User: The target is a Planctomycetota protein containing an S-adenosyl-l-methionine hydroxide adenosyltransferase C-terminal domain: MAHRIEGKVVSISDEGNLVTDIPNEQLMNAPAGEAVTVRCDEHVTHGIFGPDHSEPDFTLIALRGAAGTLELCIVGDSAKIMLGVRVGEKVTVDW

The starting binder is this nanobody: QVQLVESGGGMVQPGGSLRLSCAASGFTFSDGKMSWVRRAPGKGPEWVSDINSDGSYTYYADSVKGRFTISRDNAKNTLYLQMNSLKPEDTALYYCVKLYTDDGKERVSWGQGTQVTVSS

A model of the two together, with the target as the first chain:
């Protein structure tokens, strides 16, 4: 059985992350590892990470944000600048 | 290996024009958007422009709208930035930027930059 969560980018964090309206609580049943796919515009990343991840600089990741919702992040960089995605862009999470 | 090599920078007087090029290799150039980002002396990076994969849609920072034009030639694996009506505040190191897929992960690659100096 496939699962899909749909949301959108609602704000840009101080770090330049794309802040979505998808609550972290909706992600609790997502499998660990790269079986989860997060999409925004043409960009795709696998897995959902916490704040203490060890992912390399300049990697696009999905992050469980401190404000309680999913964020898209370029490690050590600005997702807003690098992805060119605007507030209102659709975001999907699939597994 | 992903390589992005910028060229076309130089010194120009205010009101002048320059065309920057970015030669790309080591990835499928036509997959995904590309960007220009600049860094002025003593400042953090500033986004300049994006172009989608087939060139049909472009975005510009407010500070450059109407003066700069981004384009791409997917047959030549090359990204361009035409800069007209240049101002001293356009002085910066200009970088070509690409998100690419490596081992199932999307990563950002930067070129080394090409210097643009607009002297009054």

Where do they meet?

Model: Every structure and outcome here is computed, and none is measured in an experiment. Numbering runs sequentially along each chain, not by an antibody scheme.

The binder's CDR3 loop lies along a target strand, pairing backbones with Phe58 and Leu60. Beside it, the target's helical Ile81, Met82 and Leu83 form a hydrophobic patch that meets CDR3 and the framework. The target's acidic Glu42 and Glu55 lie in nearby loops.

User: What happens with histidine in place of the binder's Gly32, threonine in place of Lys105 and lysine in place of Val108?

Model: Gly32 has no stable contact. Lys105 forms a salt bridge with target Glu55 and rests against Thr59, while Val108 pairs backbones with target Phe58 and nestles against Ile74 and Met82.

This candidate is predicted to diminish binding, so the starting design remains the parent sequence, the one on which substitutions are made. No reliable bound arrangement emerges, leaving the new contacts unknown. A charge in a hydrophobic spot and a lost salt bridge are both plausible costs.

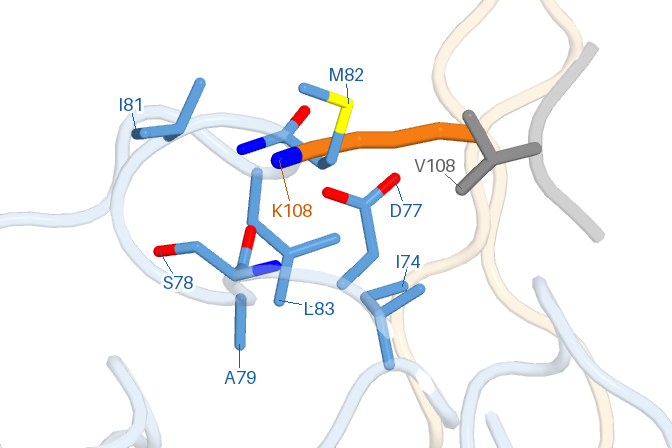
Lysine in place of Val108, overlaid on the earlier pose near target Ile74, Ile81 and Met82, with the old side chain gray, the new one orange and target residues blue. Here and below, any dashes link polar atoms that lie close in one sampled model; the discussion ignores those that don't recur across predictions.

User: And histidine in place of Asn52?

Model: Asn52, in CDR2, has no lasting hold on the target. The substitution is predicted to boost binding greatly, and this candidate becomes the parent sequence.

His52 hydrogen-bonds to target Asp41 and lies against Glu42. Binder Lys33, Ser53 and Trp47 gain contacts with target Asp41, Glu42 and Gly84 respectively, although binder Trp110 lets go of target Asp77 and Met82. The imidazole ring probably reaches this acidic loop better than the shorter amide.

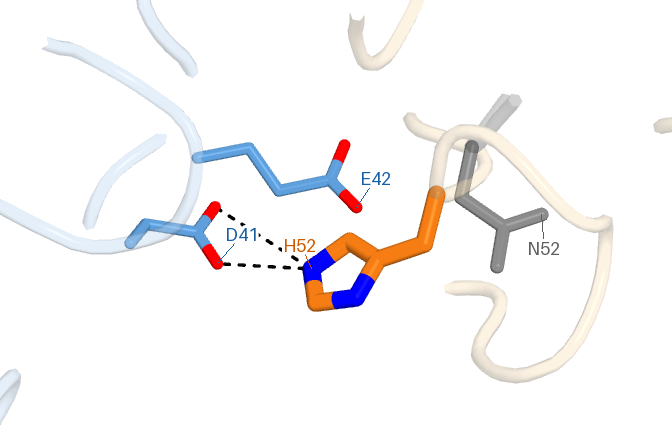
Histidine in place of Asn52, with target Asp41 and Glu42.

User: What about lysine in place of Ser53?

Model: Ser53 hydrogen-bonds to target Glu42 through both backbone and side chain. Lysine is predicted to diminish binding, so serine stays.

Lys53 finds no steady partner, and binder His52 loses target Asp41 and Glu42. A positive charge looks attractive beside acids, but a small hydroxyl seems to fit this position better than a long chain.

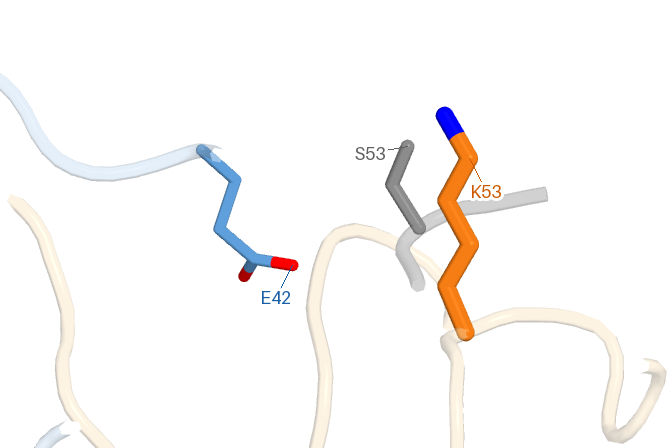
Lysine in place of Ser53, with target Glu42.

User: How does serine in place of His52 fare?

Model: His52 engages target Asp41 and Glu42. Replacing it is predicted to diminish binding sharply, and the parent sequence stands.

Ser52 makes no persistent contact, and binder Lys33 no longer rests on target Asp41 and His43. Serine can hydrogen-bond, but is presumably too short to do so here.

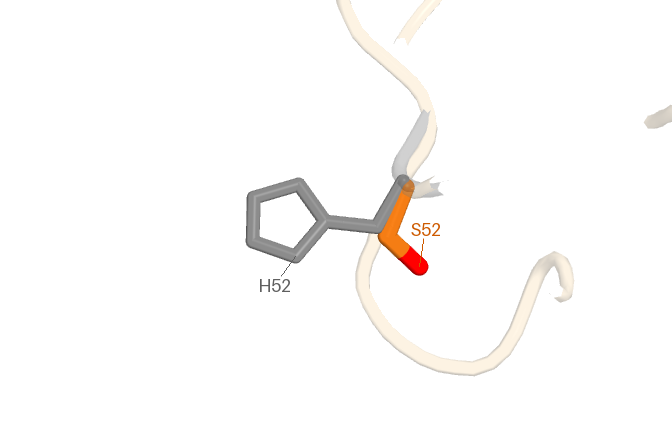
Serine in place of His52, with the earlier binder overlaid on the new pose and no target residue near enough to draw.

User: Suppose there is arginine in place of Ser53, phenylalanine in place of Tyr59 and asparagine in place of Leu99.

Model: Ser53 bonds to target Glu42, Tyr59 leans on target Arg86, and Leu99 in CDR3 sits against target His43, Leu60 and Leu83. Together the substitutions are predicted to diminish binding, and none is kept.

Arg53 forms a salt bridge with target Glu42, but binder His52 loses its contacts. Phe59 only grazes target Arg86, and Asn99 trades hydrophobic packing for a hydrogen bond to the backbone of target Met82. The new polar contacts apparently fail to repay the losses, though no single substitution can be blamed.

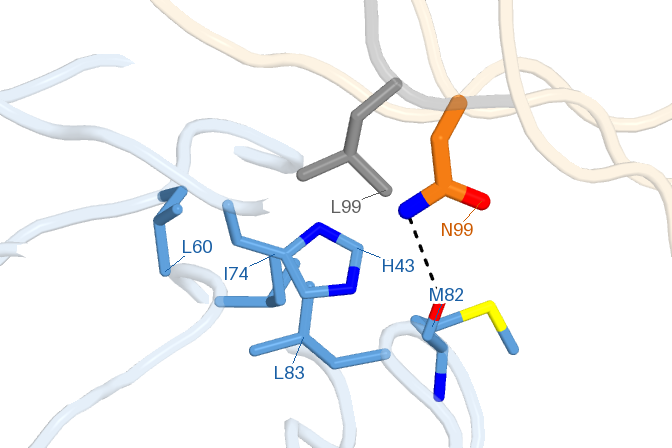
Asparagine in place of Leu99, with target His43, Leu60, Met82 and Leu83.

User: What of tyrosine in place of Gly104, arginine in place of Lys105 and serine in place of Glu106?

Model: In CDR3, Gly104 just brushes target His46, and Lys105 contacts target Glu55 and Thr59. Glu106 lies against target His43, Val44 and Leu60, hydrogen-bonding to the backbones of the latter two. The combination is predicted to boost binding, and all three enter the parent sequence.

Tyr104 rests on target Glu34 and His46. Arg105 forms salt bridges with both target Glu34 and Glu55, and Ser106 preserves both hydrogen bonds. Arginine's broad charged group and the removal of an acid may suit this acidic surface, but the contributions cannot be separated.

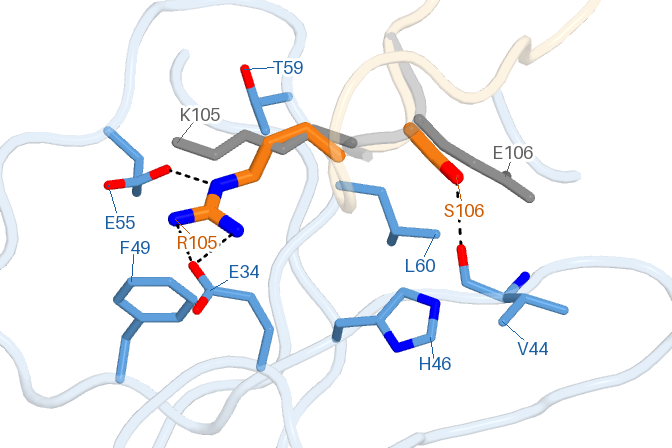
Serine in place of Glu106 and arginine in place of Lys105, with target Glu34, Val44, Glu55 and Leu60.

User: And glycine in place of Asp103?

Model: Asp103 has no regular partner on the target. Glycine here is predicted to boost binding and is carried forward.

It makes no steady contact either, but binder Tyr104 gains a backbone hydrogen bond with target His46. Glycine may let the loop settle more easily, or removing another negative charge may help.

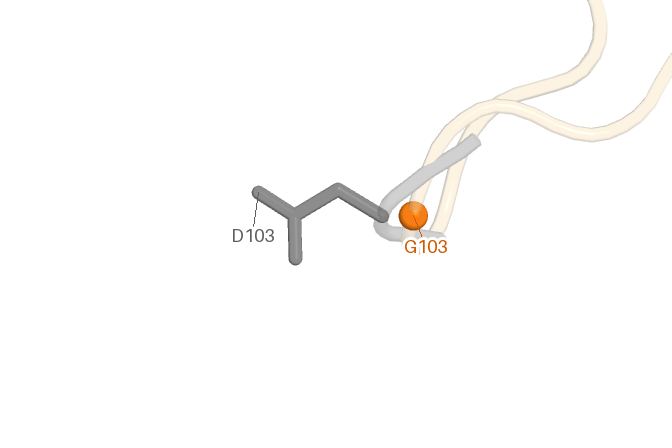
Glycine in place of Asp103, with no target residue near enough to draw.

User: What follows from leucine in place of Gly32, asparagine in place of Tyr104 and isoleucine in place of Val108?

Model: Gly32 skims target Glu42, Tyr104 contacts target Glu34 and His46, and Val108 fits against target Phe58, Ile74 and Met82. This candidate is predicted to diminish binding severely and is set aside.

Leu32 adds little, Asn104 swaps the backbone bond with target His46 for a hydrogen bond to Glu34, and Ile108 keeps valine's partners. Binder His52 loses some packing against target Asp41. These modest shifts do not explain so large a drop, though crowding by isoleucine is one possibility.

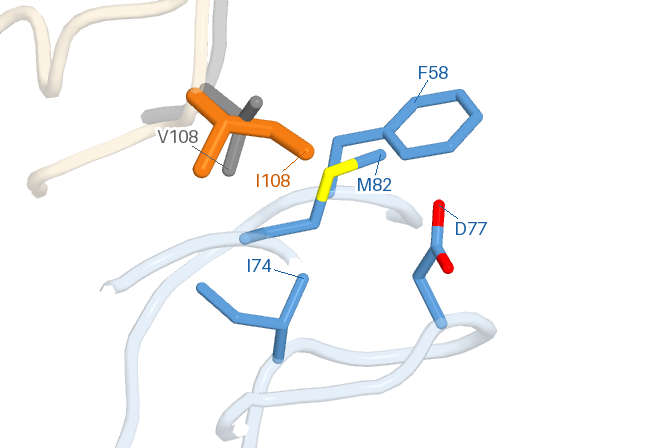
Isoleucine in place of Val108, with target Phe58, Ile74, Asp77 and Met82.

User: How about isoleucine in place of Ser35?

Model: Ser35, in CDR1, makes no sustained contact. Isoleucine is predicted to boost binding and joins the parent sequence.

It reaches target Leu83, while binder Lys33 loses its hydrogen bond to that residue's backbone. Covering more of the hydrophobic patch likely outweighs that loss.

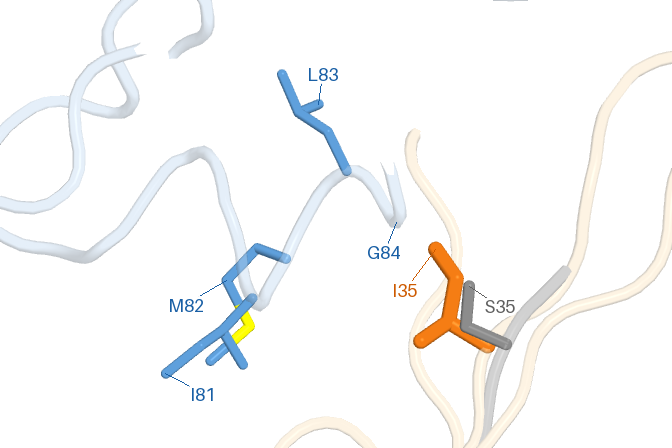
Isoleucine in place of Ser35, with target Ile81, Met82, Leu83 and Gly84.

User: Consider tryptophan in place of Asp50, asparagine in place of His52 and valine in place of Ser106.

Model: Asp50 touches target Gly84 and forms a salt bridge with Arg86. His52 holds target Asp41 and Glu42, and Ser106 bonds to target Val44 and Leu60. The set is predicted to diminish binding greatly, so the parent sequence is unchanged.

Trp50 still meets target Gly84 but cannot form the salt bridge, Asn52 hardly reaches target Glu42, and Val106 loses the bond to target Val44. Undoing the earlier histidine gain probably accounts for part of the drop.

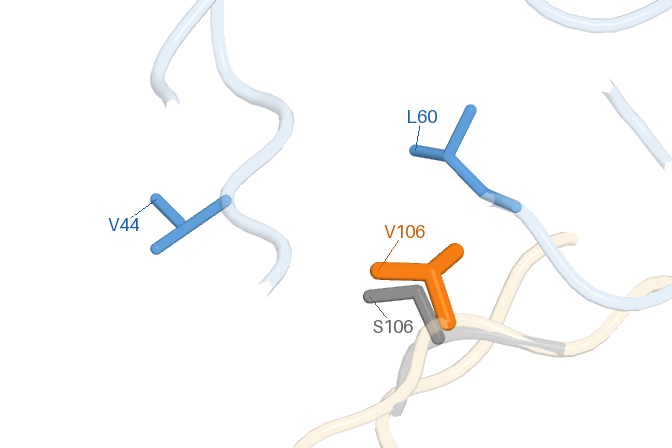
Valine in place of Ser106, with target Val44 and Leu60.

User: What about glutamate in place of Lys33, serine in place of Asp50 and glycine in place of Arg107?

Model: Lys33 forms a salt bridge with target Asp41 and also contacts Glu42, His43 and Gly84, though it lies near the like-charged Arg86. Asp50 pairs with that target arginine, and Arg107 hydrogen-bonds to target Thr59. These substitutions are predicted to diminish binding steeply and are dropped.

Glu33 puts negative charge beside target Asp41 and Glu42, Ser50 loses contact, and Gly107 only skims the strand. Repulsion and two missing salt bridges are a likely combined cause.

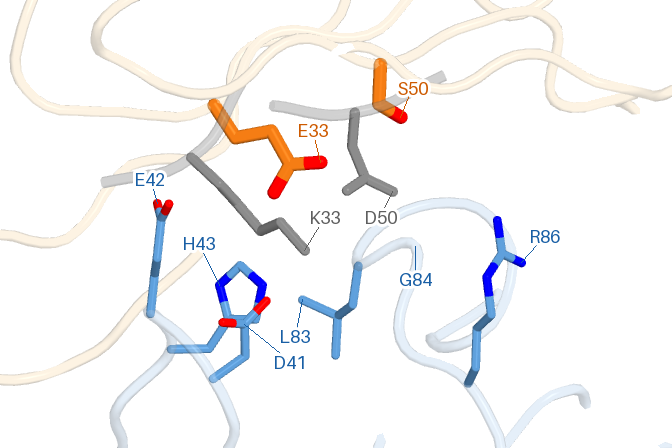
Glutamate in place of Lys33 and serine in place of Asp50, with target Asp41, Glu42, Gly84 and Arg86.

User: And phenylalanine in place of Gly32, histidine in place of Tyr59 and leucine in place of Arg107?

Model: Gly32 grazes target Glu42, Tyr59 rests on target Arg86, and Arg107 bonds to target Thr59. This candidate is predicted to diminish binding markedly and is not adopted.

Phe32 remains peripheral, His59 adds a hydrogen bond to target Arg86, and Leu107 touches target Thr59 without bonding. Binder Asp50 and Val108 lose their packing against target Gly84 and Met82 respectively. Those losses, or the reduced positive charge, could be responsible.

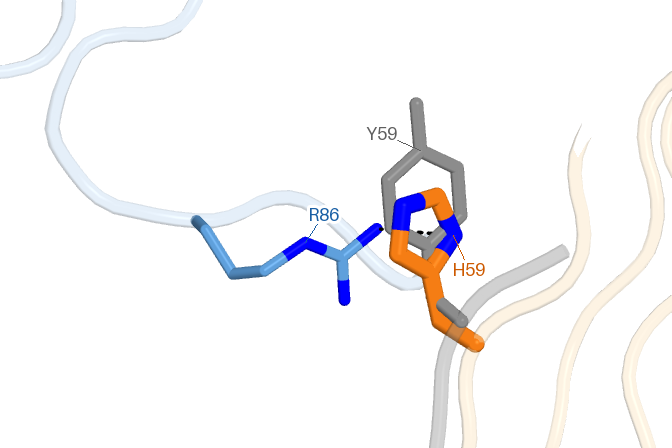
Histidine in place of Tyr59, with target Arg86.

User: What happens with asparagine in place of Gly32, arginine in place of Ser53 and proline in place of Ser106?

Model: Gly32 brushes target Glu42, Ser53 bonds to it, and Ser106 bonds to target Val44 and Leu60. The trio is predicted to diminish binding heavily, leaving the parent sequence as it is.

Asn32 gains nothing, and Arg53 has no stable partner. Pro106 keeps the backbone bond with target Leu60 and lies against Val44 and Thr45, but loses the other hydrogen bond. Binder Lys33 also loses packing against target Asp41 and His43. A long residue at binder position 53 is again suspect, and proline's rigidity may add strain.

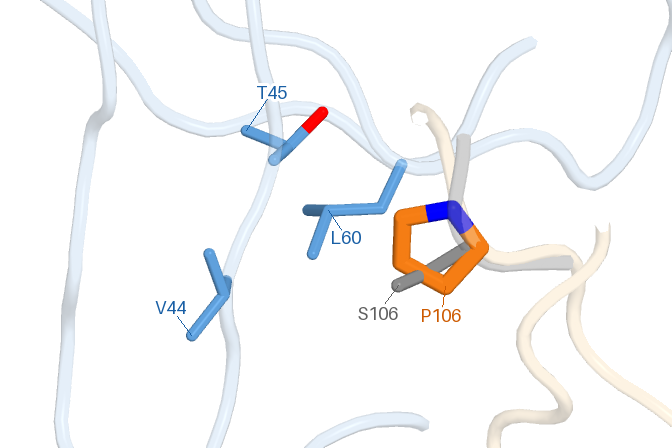
Proline in place of Ser106, with target Val44, Thr45 and Leu60.

User: How does lysine in place of Gly32 do?

Model: Gly32 has only a glancing contact with target Glu42. Predicted binding is about the same, so glycine stays.

Lys32 lies against that glutamate without forming a salt bridge, suggesting that extra contact at this edge is worth little.

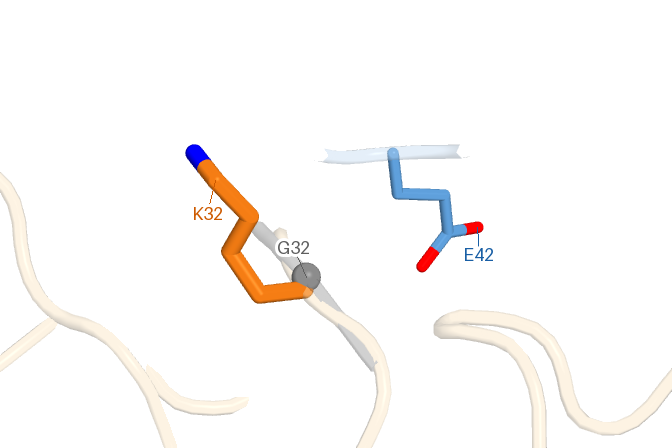
Lysine in place of Gly32, with target Glu42.

User: And tyrosine in place of Ser106?

Model: Ser106 bonds to the backbones of target Val44 and Leu60 and rests against the latter. Tyrosine is predicted to leave binding essentially unchanged and is not retained.

Tyr106 keeps only the backbone pairing with target Leu60, and binder Tyr104 loses target Glu34 and His46. That pairing may matter more than the serine hydroxyl.

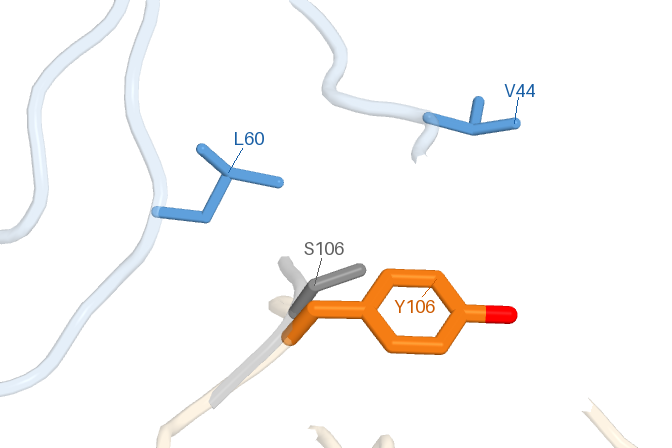
Tyrosine in place of Ser106, with target Val44 and Leu60.

User: What about serine in place of Tyr104?

Model: Tyr104 lies against target Glu34 and His46, sharing a backbone hydrogen bond with the latter. Serine is predicted neither to boost nor to diminish binding appreciably, so tyrosine remains.

Ser104 touches and hydrogen-bonds to target Glu34 but loses His46. The ring and the backbone bond thus seem replaceable, which casts doubt on that bond as the source of the gain from binder Gly103.

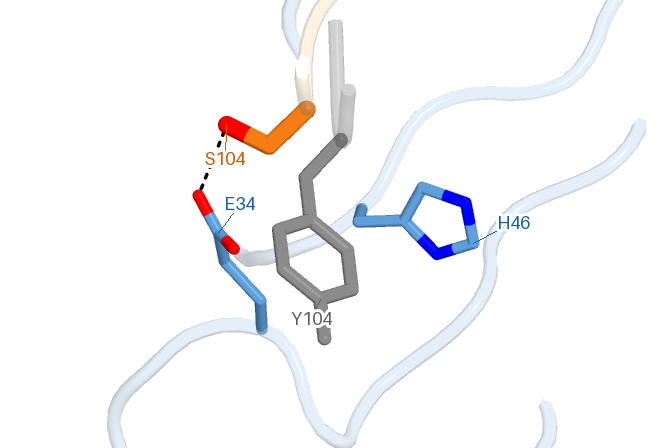
Serine in place of Tyr104, with target Glu34 and His46.

User: Which design is best overall, and what does this target want?

Model: The best carries Ile35, His52, Gly103, Tyr104, Arg105 and Ser106, which together are predicted to boost binding greatly over the start, with a confidently modelled interface: QVQLVESGGGMVQPGGSLRLSCAASGFTFSDGKMIWVRRAPGKGPEWVSDIHSDGSYTYYADSVKGRFTISRDNAKNTLYLQMNSLKPEDTALYYCVKLYTDGYRSRVSWGQGTQVTVSS

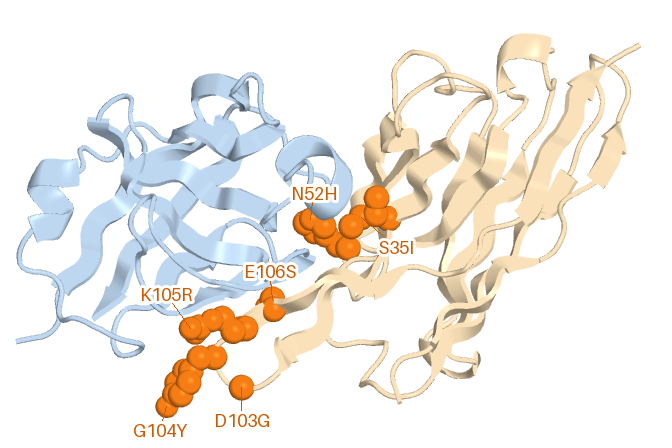
The whole final complex, with the target pale blue, the binder pale orange and side chains that differ from the start as orange spheres.

At the target's acidic Asp41 and Glu42, the predictions favor a binder with histidine at 52, a small hydrogen-bonding serine at 53 and, less directly, positive charge at 33. They favor hydrophobic cover for the target's Ile81, Met82 and Leu83, supplied by binder Ile35, Val37, Leu99 and Val108, and a CDR3 backbone that pairs with the target strand at binder positions 106 and 108.

Combined substitutions also suggest keeping binder Asp50 opposite target Arg86, binder Arg105 between target Glu34 and Glu55, and binder Arg107 beside target Thr59. Glycine is preferred to aspartate at binder position 103, while positions 32, 104 and 106 each tolerate at least one very different side chain. The predictions argue against shortening binder His52 or placing long basic residues at 53 and, more tentatively, against acids facing the acidic loop or polar groups in the hydrophobic patch.